The surface in question is a stretch of beta strands, rich in isoleucine, valine and leucine, with acidic side chains around its edges. It belongs to our target, the small subunit of nitrite reductase (NADH) from Actinomycetes.

Here is the target: MITITEPVAARTWIPVCRLDDLEPGWGEAALIIDDHGAPAQVALFRLDDDNVYATSNTDPHTGAEVMARGIVGSRGDAPTVASPLHKEIYDLRTGAGLTDPELALRSYPVRLTDGTVELGLD

And here is the starting binder, a nanobody: EVQLLESGGGEVQPGGSLRLSCAASGFAVSTSLMSWYRQAPGKQREWVSTISAGGNTYYAESVKGRFTISRDNAKNTLYLQMSSLRAEDTAVYYCAKNKVLIIILGRVTPINTYWGQGTLVTVKP

The predicted pose of the binder on its target:
Amino acid sequence: MITITEPVAARTWIPVCRLDDLEPGWGEAALIIDDHGAPAQVALFRLDDDNVYATSNTDPHTGAEVMARGIVGSRGDAPTVASPLHKEIYDLRTGAGLTDPELALRSYPVRLTDGTVELGLD
Amino acid sequence: EVQLLESGGGEVQPGGSLRLSCAASGFAVSTSLMSWYRQAPGKQREWVSTISAGGNTYYAESVKGRFTISRDNAKNTLYLQMSSLRAEDTAVYYCAKNKVLIIILGRVTPINTYWGQGTLVTVKP
């Protein structure tokens, strides 16, 4: 199912943590439980410039919930994360697979409001 | 209107059991994210347990193995079965309806929560 190509503006913003809770250059996993069913794990990545990105914690190659432990880096001007289990690299802004274009990592809208990291959910 | 009414609190000896109930109205428990919280004297309210619409259950480490969350959809009622009670379980227990629950860095953050009035559980020393 292709569900994320054109989100109608994220209308529900949820506070997840403070920016200061996140270590620059590292990922952190959040468990999201809602009233619709199975829980979701989201990986949050903070970069040195205080930008925060959010993806599924699910490694698209293996299905394991490990992306928060991935290695943050860059490729040109694109911020990246590398899978801790394989060397597949993903663009943090878009989720696009940079080493395997057939793979994609789901990305979530993120914003920063008065030092609070907020995640956009549909 | 969402309403939550807790009952079943009381005094109990250490090692004893109690069953708390939360009668809900204005929404269906069967399709909701329902939780129990507690607040001991002088402490912040803390999360105890959650049951999702799909029936998955989650517990704080301090109560795992001793407390069981359940529901009766026909009665629109949430339950907390408490066993092996200890003095540190003394608290006012609150039923809650959550829209979203977020767990990160060992913290649990409820979103869009409706609260009941609470029921007091006292475990005698």

Every verdict on binding rests on scoring the interface of a predicted structure, so neither structures nor outcomes are measured. Residues are numbered sequentially along each chain, not by an antibody scheme.

The nanobody lays its CDR3 loop along the target strand that holds Leu31 and Ile33. Its Leu33, in CDR1, and Tyr58, in CDR2, also lean on the target's Ile33. Each round mutates the best binder so far, the working design, and is compared with it.

## Round 1: Leu101 to Tyr

We begin in CDR3, where Leu101 rests against the target's Ile33 and shares a backbone hydrogen bond with it. With tyrosine here, computed binding goes down sharply, and leucine stays. The nanobody can no longer be placed reliably, perhaps because the ring is a poor fit where the backbones meet.

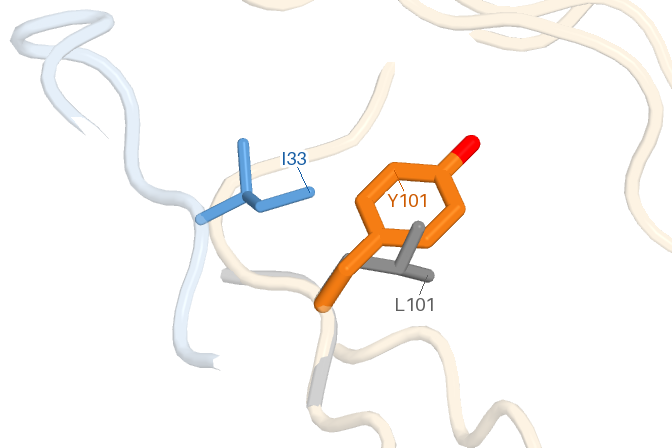
Leu101 to Tyr beside target Ile33, with the old side chain gray, the new one orange and target residues blue. These views use one predicted model apiece and draw its polar contacts as dashes; only those that persist from model to model count as bonds in the text.

## Round 2: Leu101 to Lys

The same leucine on the target's Ile33 now becomes lysine, flexible and positively charged. The variant comes out far behind in the prediction and is dropped. It has no dependable pose, which suggests that nearby target acids cannot compensate for losing a compact, nonpolar side chain.

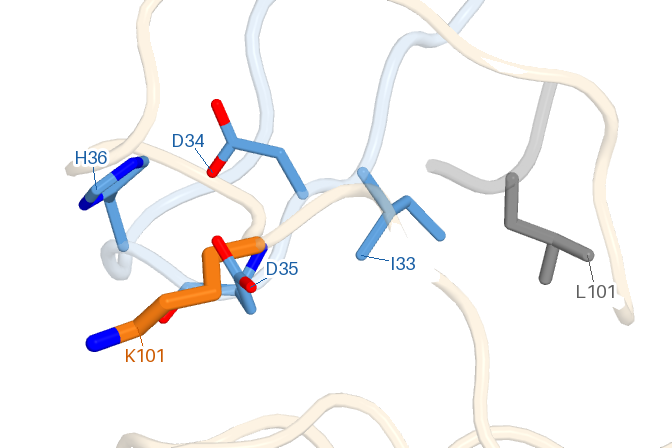
Leu101 to Lys, laid onto the earlier design's pose, with target Ile33, Asp34, Asp35 and His36.

## Round 3: Ile103 to Tyr

The binder's Ile103 lies against the target's Leu31, and their backbones hydrogen-bond. Tyrosine leaves computed binding about level, so the working design is unchanged. The side-chain contact goes but the hydrogen bond survives, so the backbone may be doing much of the work here.

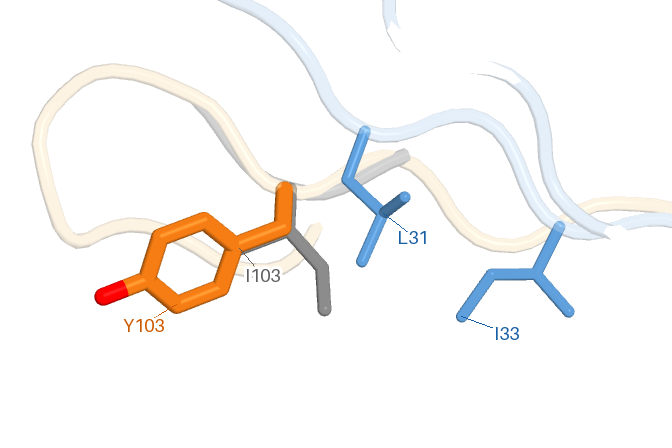
Ile103 to Tyr, with target Leu31 and Ile33.

## Round 4: Ser52 to Asp

Over in CDR2, Ser52 has no consistent contact with the target. When it becomes aspartate, computed binding goes up, and we carry the mutation forward. Asp52 only grazes the target's Ile33 and Pro39, too little to explain the gain.

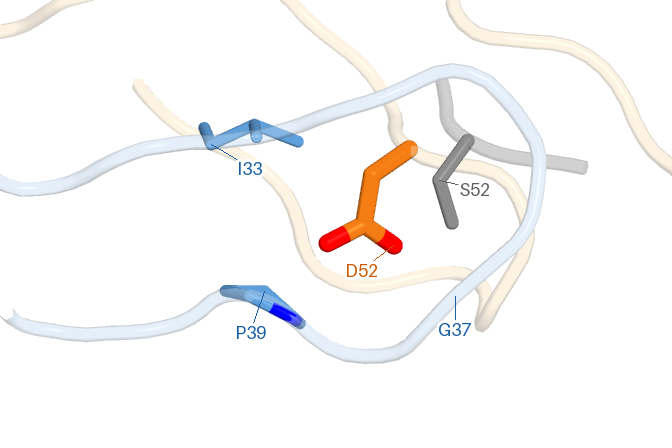
Ser52 to Asp, with target Ile33, Gly37 and Pro39.

## Round 5: Ile102 to Phe and Arg107 to Gln

The binder's Ile102 nestles among the target's Ile14, Val16 and Ile32, while its Arg107 forms a salt bridge with the target's Asp21. The double mutant is far inferior by the score, and we keep neither change.

Phe102 leaves Ile14 and touches the target's Val16, Ala30, Ile32 and Leu119, and Gln107 loses the bridge. The binder's Thr109 and Ile111 gain contacts with the target's Pro15 and Ile14, respectively. The larger ring may reseat the loop unfavorably, but this round cannot separate the two mutations.

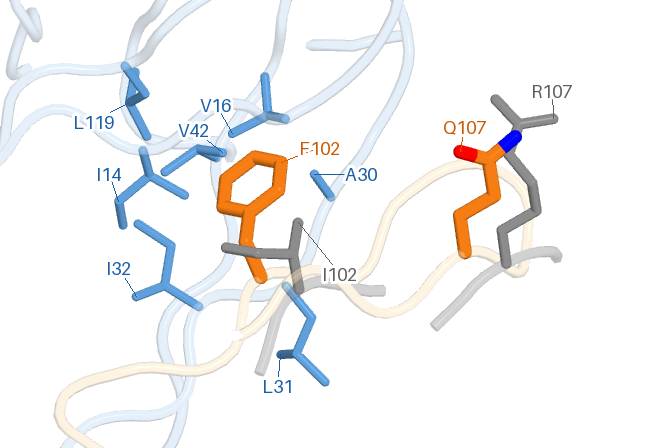
Ile102 to Phe and Arg107 to Gln, with target residues including Ile14, Val16, Ala30, Ile32 and Leu119.

## Round 6: Ile104 to Ser and Leu105 to Ala

Further along CDR3, Ile104 covers the target's Val16, Cys17, Glu28 and Ala30, and its neighbor Leu105 lies against the target's Asp21 and Glu28. Shrinking both is expected to hurt badly, so the originals remain. The prediction settles on no trustworthy arrangement, probably because the pair gives up so much nonpolar surface.

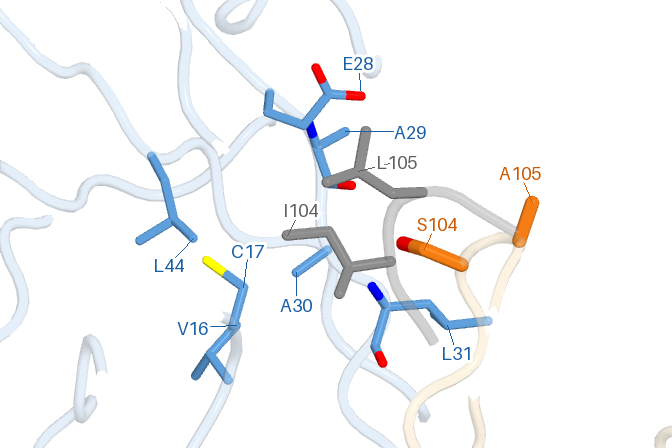
Ile104 to Ser and Leu105 to Ala, laid onto the earlier design's pose, with target residues including Val16, Cys17, Glu28 and Ala30.

## Round 7: Ile103 to Met

We return to Ile103, the partner of the target's Leu31, and try methionine. It comes out ahead in the prediction and joins the working design. Met103 keeps both the backbone bond and the side-chain contact, and also reaches the target's Ile33. A longer, unbranched chain plausibly settles more easily along this nonpolar strand.

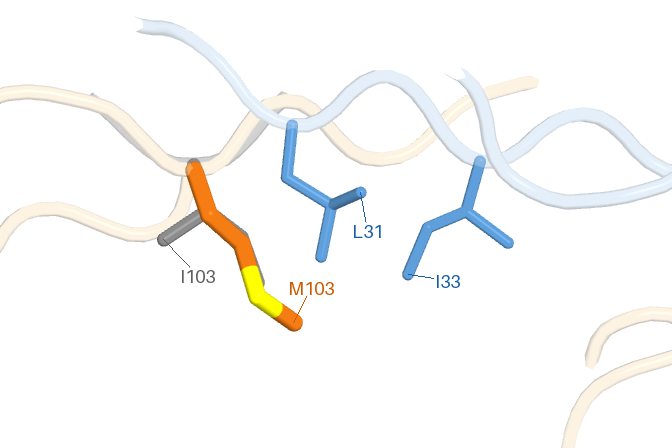
Ile103 to Met, with target Leu31 and Ile33.

## Round 8: Lys97 to Asn and Leu105 to Arg

The binder's Lys97 just brushes the target's Asp35, and its Leu105 sits against the target's Asp21 and Glu28. With both mutated, computed binding goes down, and the pair is set aside.

Asn97 has no lasting contact. Arg105 still touches both acids and adds a hydrogen bond to the backbone of Asp21, but no salt bridge. Elsewhere, binder Leu33 loses target Asp35, and binder Ile104 loses target Val16. Those losses may outweigh the new bond, and either mutation could be responsible.

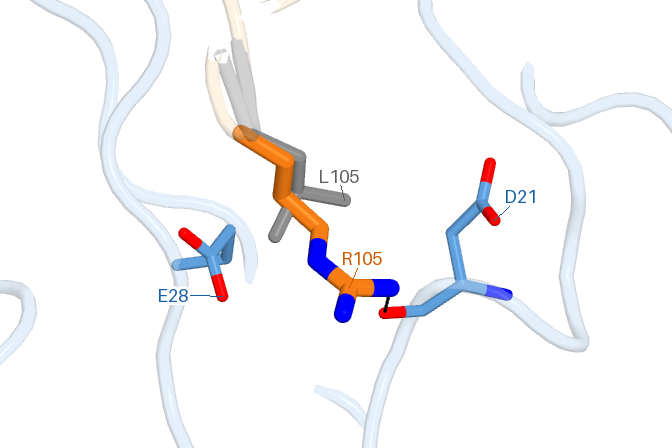
Leu105 to Arg, with target Asp21 and Glu28.

## Round 9: Lys99 to Arg

In the working design, Lys99 lies against the target's Asp35, holding it by a salt bridge and a backbone hydrogen bond. Arginine is roughly equal by the score, and lysine stays. Arg99 keeps the backbone bond and swaps the bridge for a hydrogen bond to the target's Thr12, apparently an even trade.

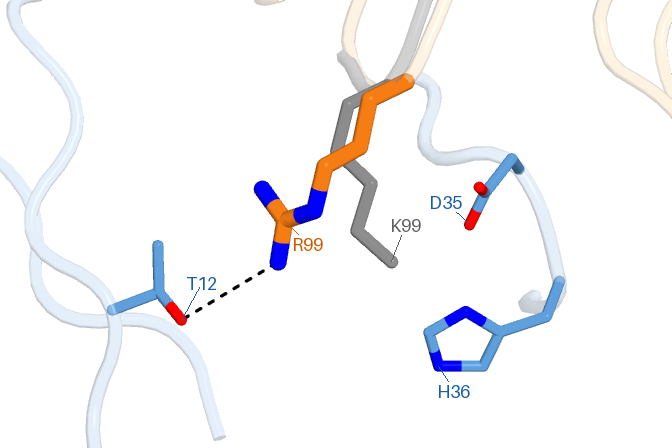
Lys99 to Arg, with target Thr12, Asp35 and His36.

## Round 10: Arg107 to Asn

Now the binder's Arg107, salt-bridged to the target's Asp21, changes on its own. Computed binding hardly moves, and we retain arginine. Asn107 finds no regular partner, so the bridge seems dispensable, as exposed charge pairs often are. That casts suspicion on Phe102 in round 5, although the substitute at 107 was glutamine there.

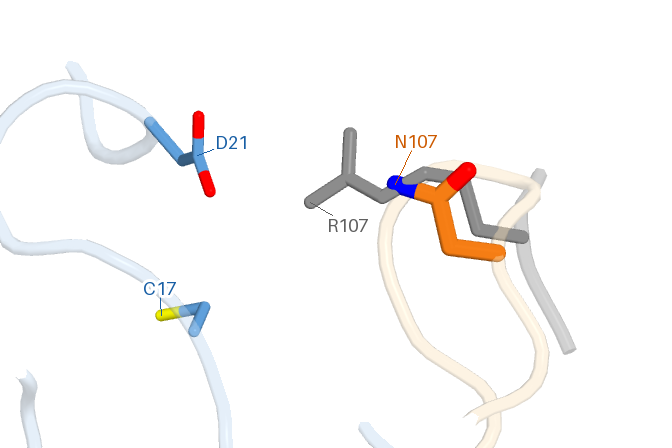
Arg107 to Asn, with target Cys17 and Asp21.

## Round 11: Lys99 to His

Next, histidine replaces Lys99, with its salt bridge and backbone bond to the target's Asp35. The prediction is close to a tie, so the working design stands. His99 preserves the backbone bond and offers Asp35 a hydrogen bond in place of the bridge. Lysine, arginine and histidine all share that backbone link, which may matter more than charge.

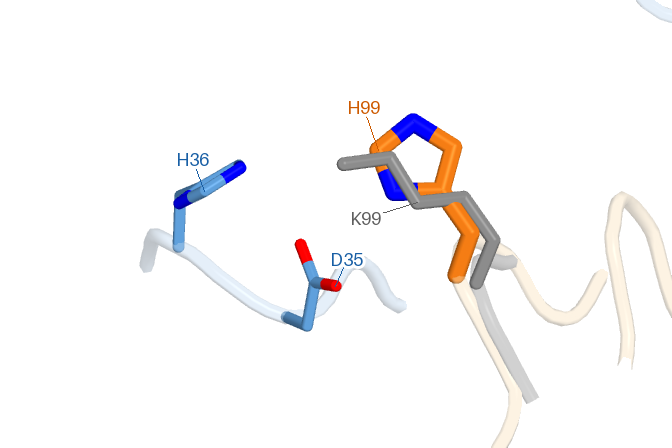
Lys99 to His, with target Asp35 and His36.

## Round 12: Val100 to Asp

The binder's Val100 makes only glancing contact with the target's Ile14, Ile32, Ile33 and Asp34. Aspartate falls far behind in the prediction and is discarded. No reliable pose emerges. A likely reason is that a carboxylate would have to shed water beside isoleucines while facing another acid.

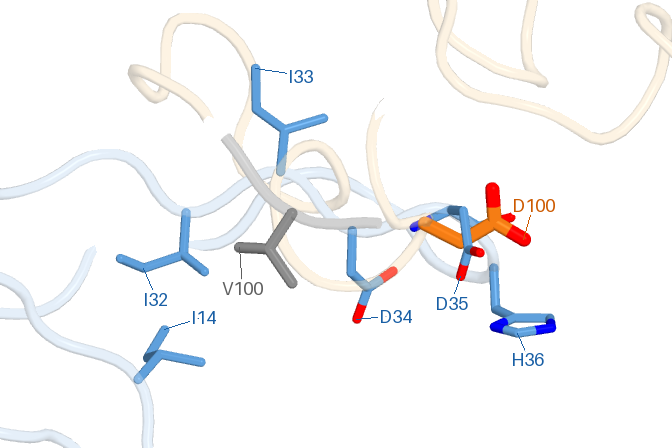
Val100 to Asp, laid onto the earlier design's pose, with target residues including Ile14, Ile32, Ile33 and Asp34.

## Round 13: Leu101 to Glu

Glutamate takes the place of Leu101, whose backbone bonds to the target's Ile33. By the score it is greatly inferior, and leucine remains. The nanobody's placement becomes uncertain, as it does with lysine, so charge of either sign seems unwelcome here.

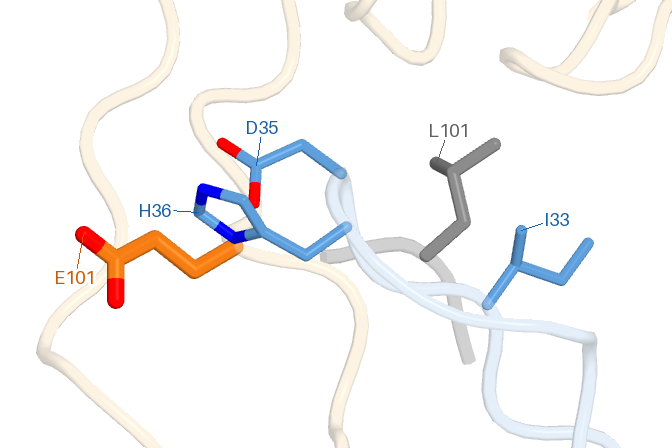
Leu101 to Glu, laid onto the earlier design's pose, with target Ile33, Asp35 and His36.

## Round 14: Asn98 to Pro and Val100 to Ile

The binder's Asn98 skims the target's Asp35, and its Val100 lightly meets the target's Ile14 and Ile32 through Asp34. Together the mutations are expected to help, and both enter the working design.

Pro98 still only skims Asp35, while Ile100 now sits firmly against Ile14 and Asp34. The extra carbon may fill a gap and proline may stiffen the loop, but neither is tested alone.

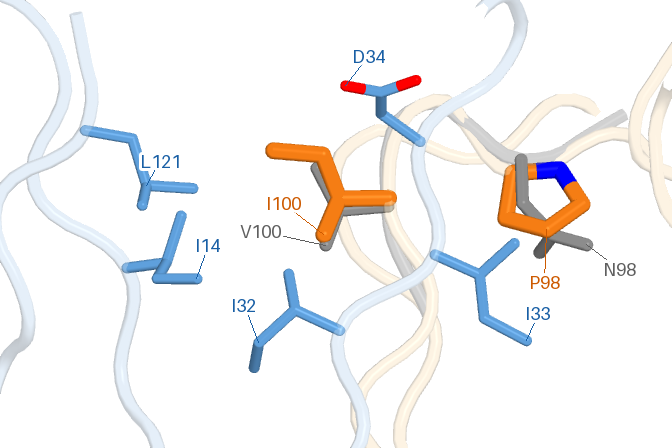
Val100 to Ile and Asn98 to Pro, with target Ile14, Ile32, Ile33, Asp34 and Leu121.

## Round 15: Leu101 to Asp

Leu101, resting on the target's Ile33 and bonded to its backbone, becomes aspartate, similar in shape but charged. Computed binding goes down steeply, and we keep leucine.

Asp101 retains both interactions, yet the pose shifts. Binder Leu33 loses target Asp34 and Asp35, and binder Lys99 loses its backbone bond to Asp35, though binder Ile102 gains target Ala30. Repulsion from those acids may contribute, but the broader pattern points to a need for a moderately sized, nonpolar side chain.

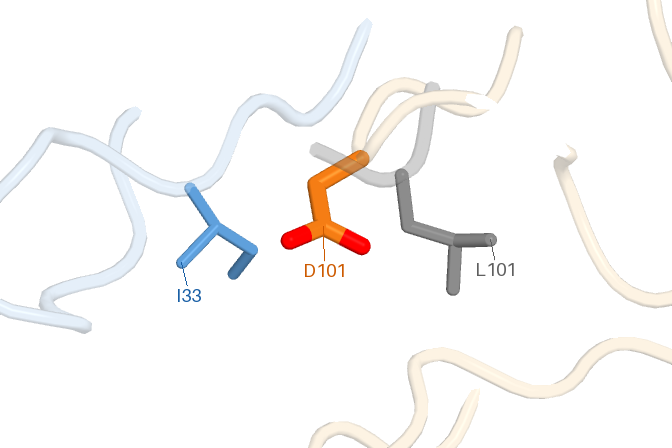
Leu101 to Asp, with target Ile33.

## Round 16: Met103 to Phe

In the current model, Met103 touches the target's Leu31 and bonds to its backbone, without the earlier reach to Ile33. Phenylalanine finishes about even in the prediction, so methionine stays. Phe103 keeps those interactions and adds target Ile33, while binder Leu101 loses its packing there and binder Ile104 loses target Val16. The gain and losses may cancel.

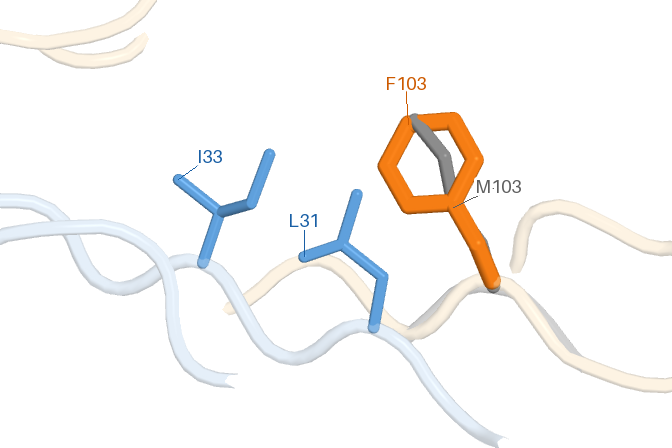
Met103 to Phe, with target Leu31 and Ile33.

## What this target wants

The best design overall carries Ser52 to Asp, Asn98 to Pro, Val100 to Ile and Ile103 to Met. It comes out far ahead of the start in the prediction, with a confidently modelled interface.

Its sequence is: EVQLLESGGGEVQPGGSLRLSCAASGFAVSTSLMSWYRQAPGKQREWVSTIDAGGNTYYAESVKGRFTISRDNAKNTLYLQMSSLRAEDTAVYYCAKPKILIMILGRVTPINTYWGQGTLVTVKP

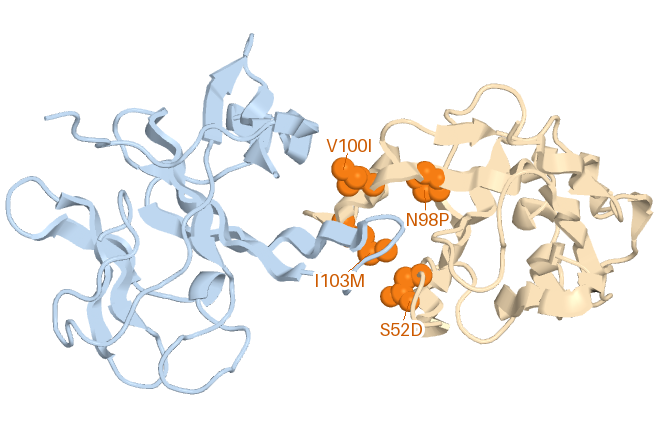
The whole final complex, with the target pale blue, the binder pale orange and side chains that differ from the start as orange spheres.

The predictions favor a CDR3 that pairs backbone to backbone with the target, joining binder positions 99, 101 and 103 to Asp35, Ile33 and Leu31, respectively. Around that pairing they favor nonpolar side chains: Ile100 by target Ile14, Leu101 on target Ile33, Ile102 among target Ile14, Val16 and Ile32, and Ile104 with Leu105 over the patch around target Val16 and Glu28. The case for leucine at 101 is the most direct, while that for 102, 104 and 105 rests on paired mutations.

There is more freedom elsewhere in the binder. Position 103 does best by the score with methionine or phenylalanine, 99 accepts lysine, arginine or histidine, and 107 can spare its salt bridge. Asp52 is favored for unclear reasons, and Pro98 in company with Ile100.

What the predictions advise against is an acid at 100, a charge or tyrosine at 101, and shrinking 104 and 105 together. Despite the acids bordering this site, they favor keeping the middle of the loop hydrophobic.